Substitutions in a minibinder against MbtK

The target is the lysine N-acyltransferase MbtK from Bacillota.

Target sequence: MMHIHQADFILRPLDPEDIHYLYRWLTDDRVLEFYEGRDKRFTREMIQEKYLTPSSRLIYRELVLWQGLPVGYMQIYPLSTEEYETYGYSVSEHIIGMDQFIGEVTLWNQGIGTGLIQTVCQWLEAHQKVDCLVMDPRADNLRAIHVYEKCGFRKVKYLVKHEYHEGMQHDCWLMERRHKENPSSTNS

Starting binder sequence: MSPIIRFLLAIQAILFKKISALYAEAKKTGDKKAEEAADFLEQIASNLQDFIRALGIEDYKERKRRKQ

Predicted structure:
């Protein structure tokens, strides 16, 4: 179970009743353009199965609250063996992936998404002994890439035909943020 | 967070539980009236959620102004 309470944000595991928030967000084409695809015709049953049923992989599915308001969703996951191989990381490194959306579209363009990503990155680095955090946005999602760069992520690998979205295969950037050693341990 | 927003979020949580119970009843028994009631309450919950969000935006703007 993963609970984060830091800065303006609370992240908590999804509860069964969060289906009502997820349904609202995942039936909004503005959200679907950038998250799952506008051609995704989510029913409540599909949302239950994808988000509220135990997964075969270790994945933390979190409701995002901003200033106490339910606003979005984040998933946080240790990389799978296949992802280590595809991305080219050593299994000796502890690597965690992230993916998220702000579902309340009237809150977009106010720095909330940037704040969320920064807060969660800092929390994971402080509490989870992580070596590296990764994201894999579509290469054509320049807005997301810009936000991730502001949060200290950098492009490290181009992933050809990595994501299926709205009937097409899309290239992605693997982006990473490396956890730095404590600077107070240096001789400055 | 303002006390009124906190109260309205608590009301939303109660409403969600009722909606879920009605959908479960409709699935179990085939009761179309339970499904219709759940659909109606879902619309009320959606409207309440819009109202809560609008109040939360104003509360955030007020706090941001005080910090400047």
């Amino acid at each position: 179970m993963m609970h984060i309470h830091q800065a303006d944000f609370i992240l908590r595991p999804l509860d069964p009743e969060d289906i009502h928030y997820l349904y609202r967000w995942l039936t909004d084409d503005r959200v679907l353009e950038f998250y799952e695809g506008r051609d995704k015709r989510f029913t409540r049953e599909m949302i239950q199965e994808k988000y509220l049923t135990p997964s075969s992989r270790l994945i933390y599915r979190e409701l995002v609250l901003w200033q106490g308001l339910p606003v979005g969703y984040m998933q946080i996951y240790p990389l799978s063996t296949e992802e280590y191989e595809t991305y080219g990381y050593s299994v000796s490194e502890h690597i965690i992936g992230m993916d998220q959306f702000i579902g309340e579209v009237t809150l977009w363009n106010q720095g909330i998404g940037t704040g969320l990503i920064q807060t969660v990155c800092q929390w994971l680095e402080a509490h989870q002994k992580v070596d590296c955090l990764v994201m894999d946005p579509r290469a054509d999602n320049l807005r997301a890439i810009h936000v991730y760069e502001k949060c200290g992520f950098r492009k490290v690998k181009y992933l050809v035909k990595h994501e299926y979205h709205e009937g097409m295969q899309h290239d992605c950037w693997l982006m990473e943020r490396r956890h730095k050693e404590n600077p107070s341990s240096t001789n400055s | 967070m303002s006390p009124i927003i906190r109260f309205l979020l608590a009301i939303q949580a109660i409403l969600f539980k009722k909606i879920s119970a009605l959908y479960a009843e409709a699935k179990k028994t085939g009761d179309k009236k339970a499904e219709e009631a759940a659909d109606f309450l879902e619309q009320i919950a959606s409207n309440l959620q819009d109202f809560i969000r609008a109040l939360g935006i104003e509360d955030y703007k007020e706090r941001k102004r005080r910090k400047q």

All structures and effects on binding described here are computed predictions, not measurements.

Q: With the starting binder as the baseline, what does E42→K in helix 2 do?

A: Predicted affinity falls sharply. Binder E42 forms a hydrogen bond with target H20 and a salt bridge with target R44, while the lysine variant cannot be placed reliably on the target. A positive charge facing that arginine probably turns attraction into repulsion. E42 stays.

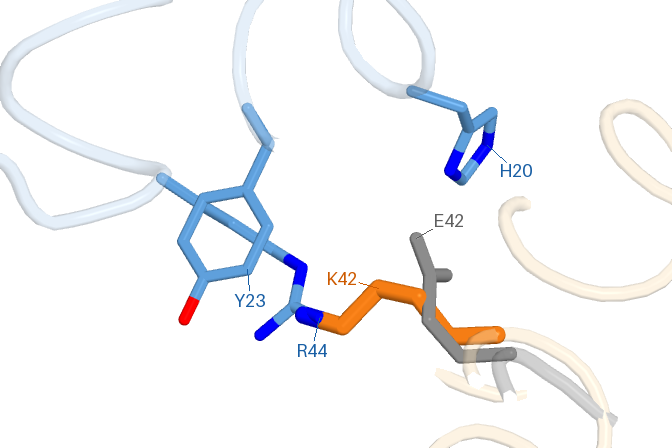
E42→K is overlaid on the baseline pose, with the old side chain gray, the new one orange and target H20, Y23 and R44 blue. Only one of the repeated predictions is pictured each time, with dashes for its possible hydrogen bonds; the discussion ignores those that don't recur across predictions.

Q: How does the binder fare with L9→Y in helix 1?

A: It is far less likely to bind, by the model. L9 only grazes target Y21, G68, L69 and P70, and with tyrosine the binding arrangement becomes uncertain. Light contact need not mean spare room, and the rigid ring may be too bulky here. The baseline keeps L9.

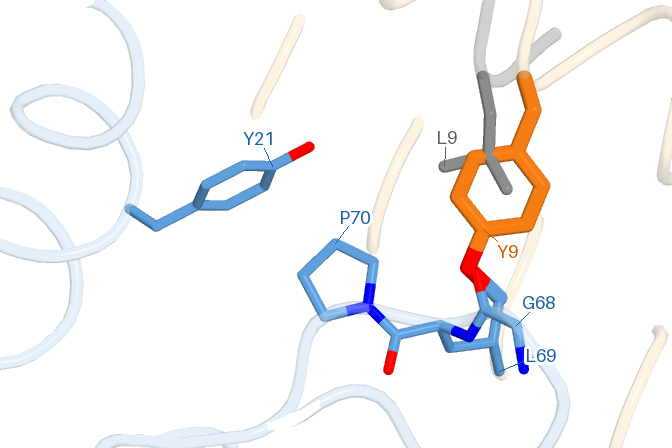
L9→Y is shown with target Y21, G68, L69 and P70.

Q: What follows from Q12→I in helix 1?

A: This is a predicted loss. Q12 lies at the edge of contact with target Y21, and the variant has no dependable modelled complex. Isoleucine removes an amide that can form hydrogen bonds, which may matter beside a tyrosine. The substitution is dropped.

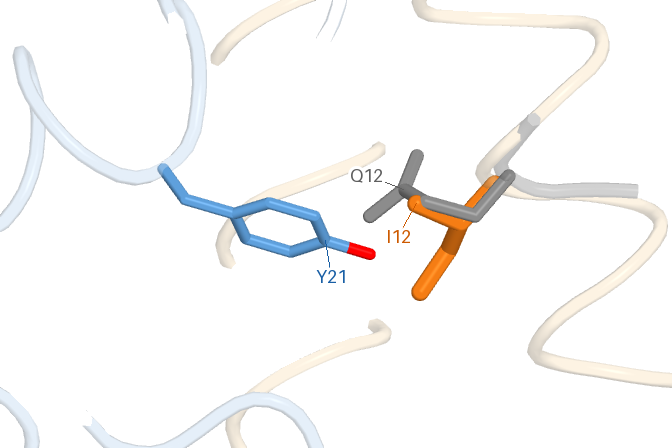
Q12→I is shown beside target Y21.

Q: What is the effect of D50→E in helix 2?

A: Predicted affinity is much lower. D50 makes a salt bridge with target R24, but with glutamate the model finds no convincing fit. The charge is the same, so the extra methylene may carry the carboxylate out of position. D50 remains.

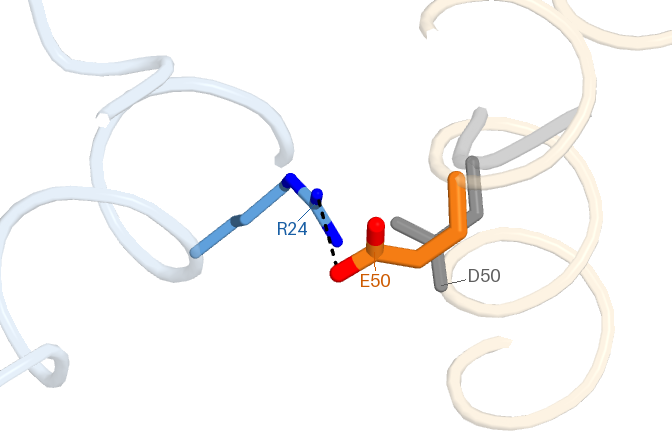
D50→E is shown with target R24.

Q: What happens with E42→Y in helix 2?

A: Predicted affinity rises. The binder gives up the glutamate's hydrogen bond to target H20 and its salt bridge to R44. In exchange, Y42 rests against target H20, Y23 and R24 and hydrogen-bonds to the R24 backbone. Elsewhere, binder Q12 now settles against target Y21.

A broad ring with a polar tip appears to be worth more here than the ion pair. Lysine also gives up that pair, but offers no ring in return. The Y42 variant becomes the baseline.

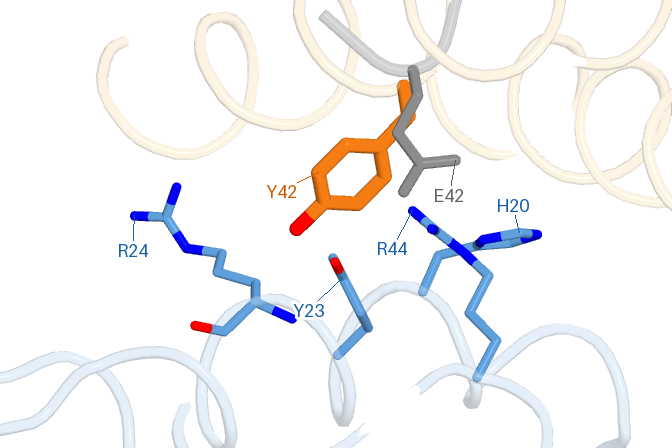
E42→Y is shown among target H20, Y23, R24 and R44.

Q: How does D50→F in helix 2 compare with this baseline?

A: The variant is less likely to bind, by the model. D50 pairs with target R24, although it also sits near the negative charge of target E104. Phenylalanine makes no consistent contact with the target. Any relief from repulsion seems too small to pay for the lost salt bridge, and D50 is retained.

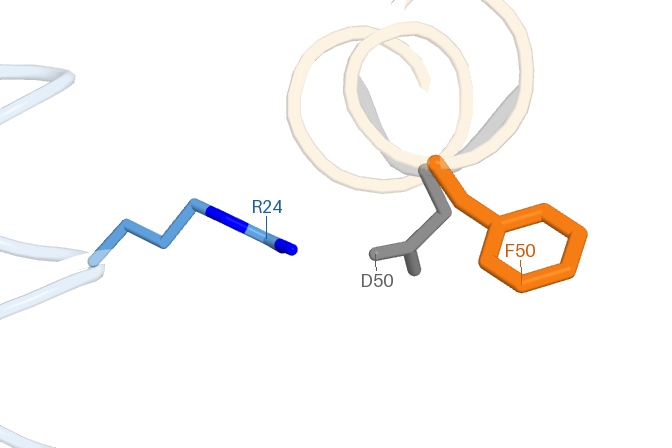
D50→F is shown beside target R24.

Q: What does Y60→K, toward the end of helix 2, do?

A: It brings a large predicted loss. Y60 lies against target W66 and Q67, whereas the lysine variant has no well-defined position on the target. A flexible, charged chain is probably a poor replacement for a flat ring next to tryptophan. Y60 stays.

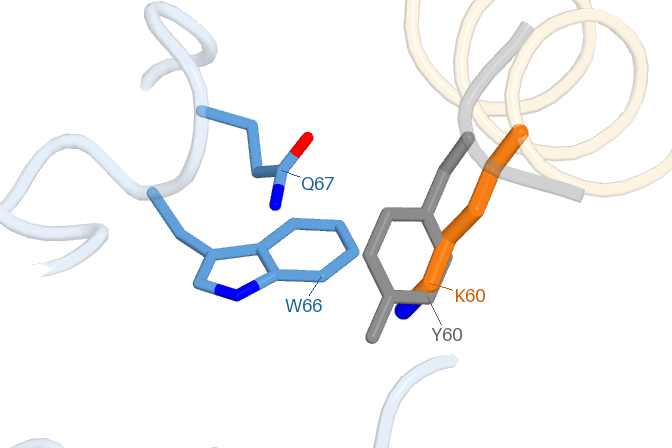
Y60→K is overlaid on the baseline pose with target W66 and Q67.

Q: What comes of I5→L, early in helix 1?

A: Predicted affinity falls steeply. I5 merely brushes target L69, yet the leucine variant gives no trustworthy complex. The two side chains are isomers that differ in where they branch, and so faint a contact does not explain the size of the effect. The baseline keeps I5.

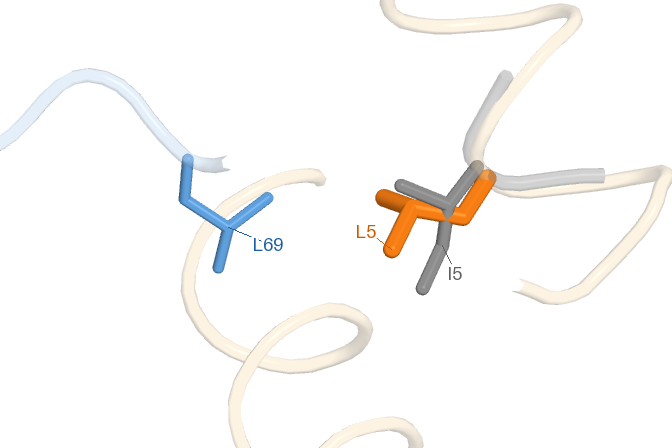
I5→L is overlaid on the baseline pose near target L69.

Q: How does the binder respond to I19→Y in helix 1?

A: It is much less likely to bind, by the model. Binder I19 sits against target H20, and with tyrosine there the model cannot settle how the proteins meet. The larger side chain may crowd the histidine, which binder F16, S20 and Y42 also contact. The variant is set aside.

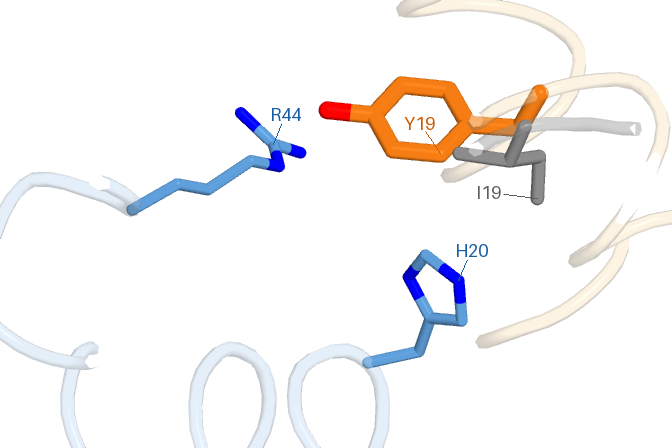
I19→Y is shown with target H20 and R44.

Q: What is the result of L9→T in helix 1?

A: Predicted affinity is lower. The leucine's glancing contacts with target G68, L69 and P70 give way to no lasting contact for threonine, and binder Q12 loses its packing against target Y21. Taken with L9→Y, this suggests that a medium-sized nonpolar side chain suits the position. L9 remains.

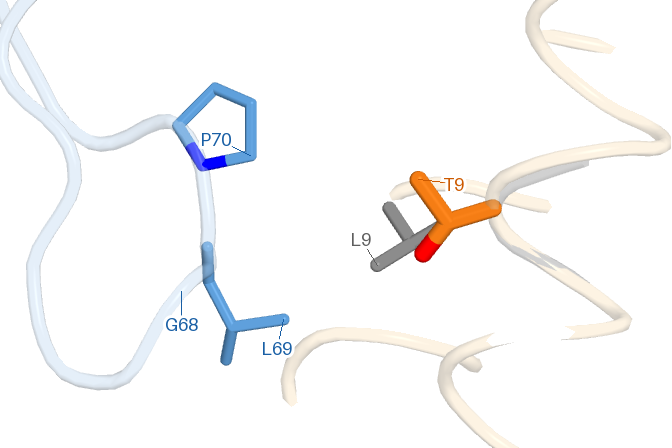
L9→T is shown with target G68, L69 and P70.

Q: What happens with F16→S in helix 1?

A: The predicted loss is large. F16 presses against target H20 and Y21 and also makes a backbone hydrogen bond with H20. The serine variant cannot be positioned with any certainty, probably because so small a side chain leaves both target rings uncovered. F16 is kept.

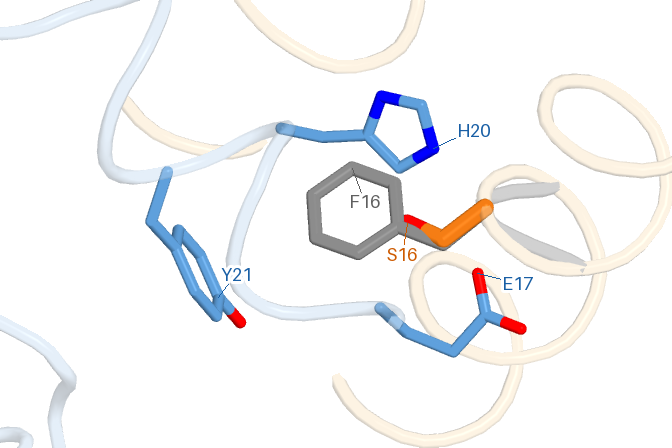
F16→S is overlaid on the baseline pose with target E17, H20 and Y21.

Q: And F16→Q, at the same position?

A: Predicted affinity is again far lower than the baseline's, and no reliable complex emerges. Glutamine reaches further than serine, but it is polar and flexible. Together the two variants suggest that target H20 and Y21 favor a broad, nonpolar face. The baseline is unchanged.

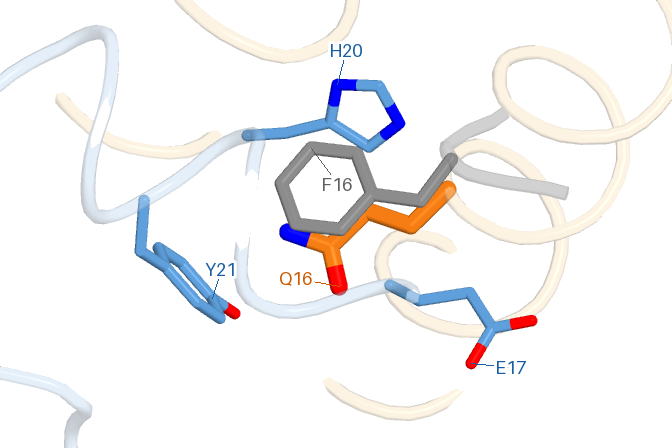
F16→Q is shown with target E17, H20 and Y21.

Q: What does I19→Q in helix 1 do?

A: By the model, it makes the design far less likely to bind. The isoleucine's contact with target H20 gives way to an uncertain arrangement of the two proteins. Like tyrosine, glutamine is longer than isoleucine and lacks its branch at the beta carbon, so shape may be the difficulty. It is not carried forward.

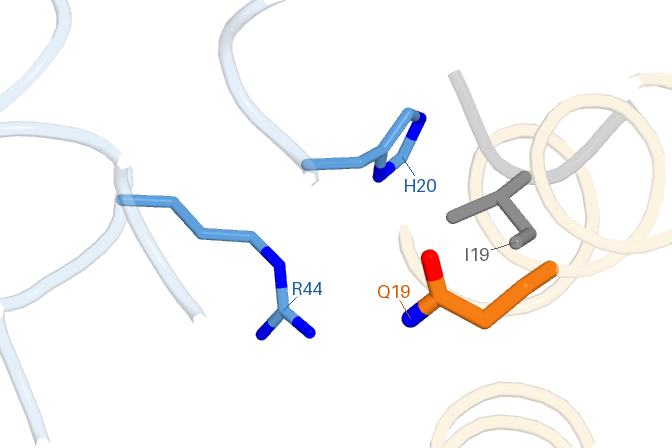
I19→Q is shown near target H20 and R44.

Q: How does S20→M in helix 1 fare?

A: Predicted affinity falls a long way. S20 hydrogen-bonds to target E17 and H20, and the methionine variant finds no clear seat on the target. Methionine has no hydroxyl to make those bonds and is probably too long for this polar spot. S20 stays.

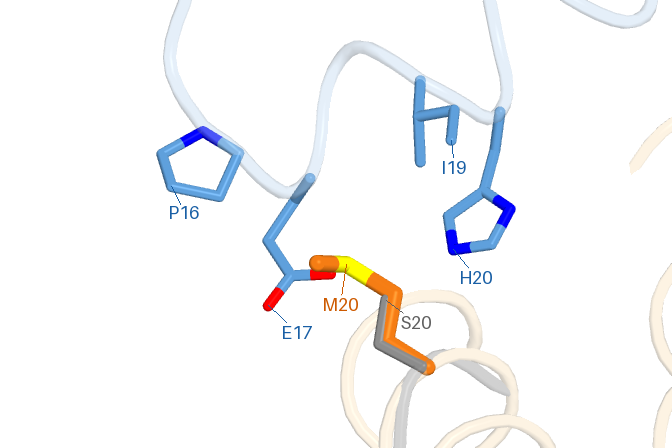
S20→M is overlaid on the baseline pose with target P16, E17, I19 and H20.

Q: What about S20→E?

A: This too is a large predicted loss, and the model leaves the binder's placement in doubt. Where serine can donate a hydrogen bond to target E17, glutamate would bring a like charge. Both replacements are also bigger than serine, which suggests that space beside target E17 and H20 is tight. The baseline keeps S20.

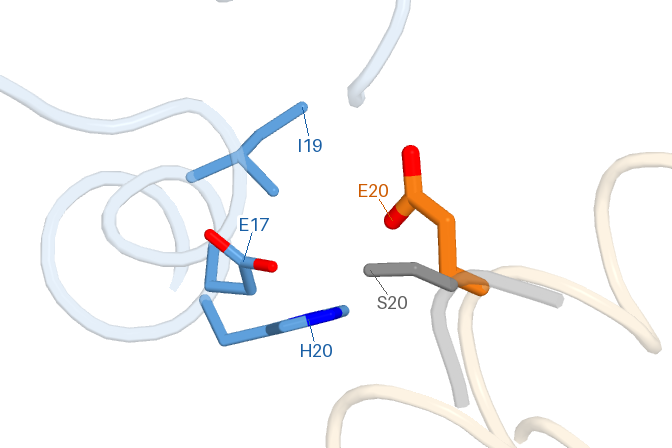
S20→E is shown with target E17, I19 and H20.

Q: What is the effect of I19→T in helix 1?

A: Predicted affinity is much higher. T19 lies against target H20 just as isoleucine does, so the contacts alone do not explain the gain. Threonine keeps the beta branch while being smaller and more polar. A preference for a compact, branched side chain would fit this result as well as those for tyrosine and glutamine. T19 joins Y42 in the baseline.

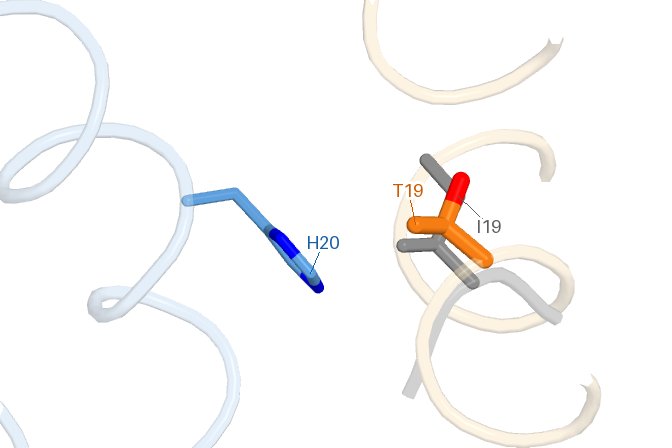
I19→T is shown beside target H20.

Q: What follows from R53→I in helix 2?

A: The predicted gain is large. R53 contacts target E104, T106 and L107, with a salt bridge to E104 and a hydrogen bond to T106, but it also holds a positive charge close to target R24. I53 gives up those polar bonds and nestles against target L69, E104 and L107. Nearby, binder Q49 gains packing against target Y21, and binder I52 against target L69.

Nonpolar contact with the leucines and relief from charge repulsion probably outweigh the lost bonds. The substitution is kept.

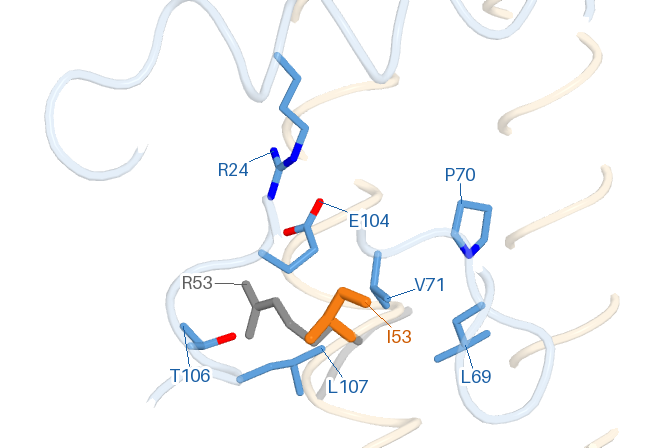
R53→I is shown among target R24, L69, P70, V71, E104, T106 and L107.

The best design of the series is E42→Y/I19→T/R53→I. Its predicted affinity is far higher than that of the starting binder, and its interface is modelled with confidence.

Final binder sequence: MSPIIRFLLAIQAILFKKTSALYAEAKKTGDKKAEEAADFLYQIASNLQDFIIALGIEDYKERKRRKQ

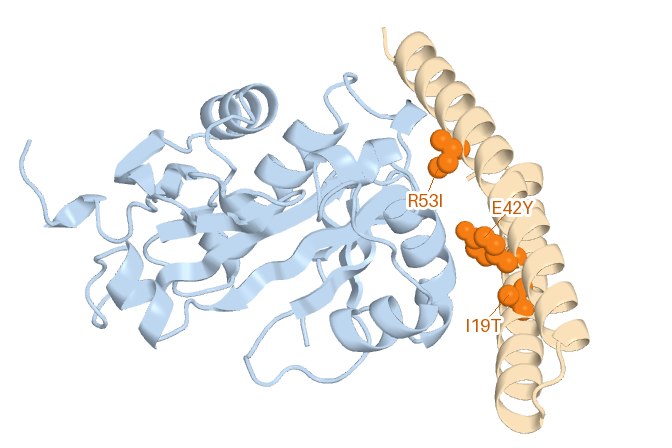
The whole final complex is shown with the target pale blue, the binder pale orange and the side chains of binder T19, Y42 and I53 as orange spheres.

Against this target, the predictions favor a binder whose first helix fits closely around target E17, H20 and Y21. That means an aromatic ring at binder position 16, a compact branched residue at 19, with threonine the best of those tried, and a small hydrogen-bonding serine at 20. Glutamine is preferred to isoleucine at 12, and in the final complex it both touches and hydrogen-bonds to target Y21. Binder I5 and L9 are worth keeping despite their light contacts.

On the second helix, the predictions favor tyrosine at 42 against target H20, Y23 and R24, and aspartate at 50 to pair with R24. They favor nonpolar isoleucine at 53, which joins binder I52 and I57 in covering target L69 and L107, and a ring at 60 against target W66 and Q67. Binder Y23, S46, Q49 and R63 add hydrogen bonds in the final model, though no variant tests them.

The changes to avoid, by the model, are longer side chains at binder positions 19, 20 and 50, the loss of a ring at 16 or 60, and like charges facing target E17, R24 or R44. A salt bridge is best judged in its setting: the one at binder position 50 appears worth keeping, while those at 42 and 53 can be traded for well-fitted packing with a predicted gain.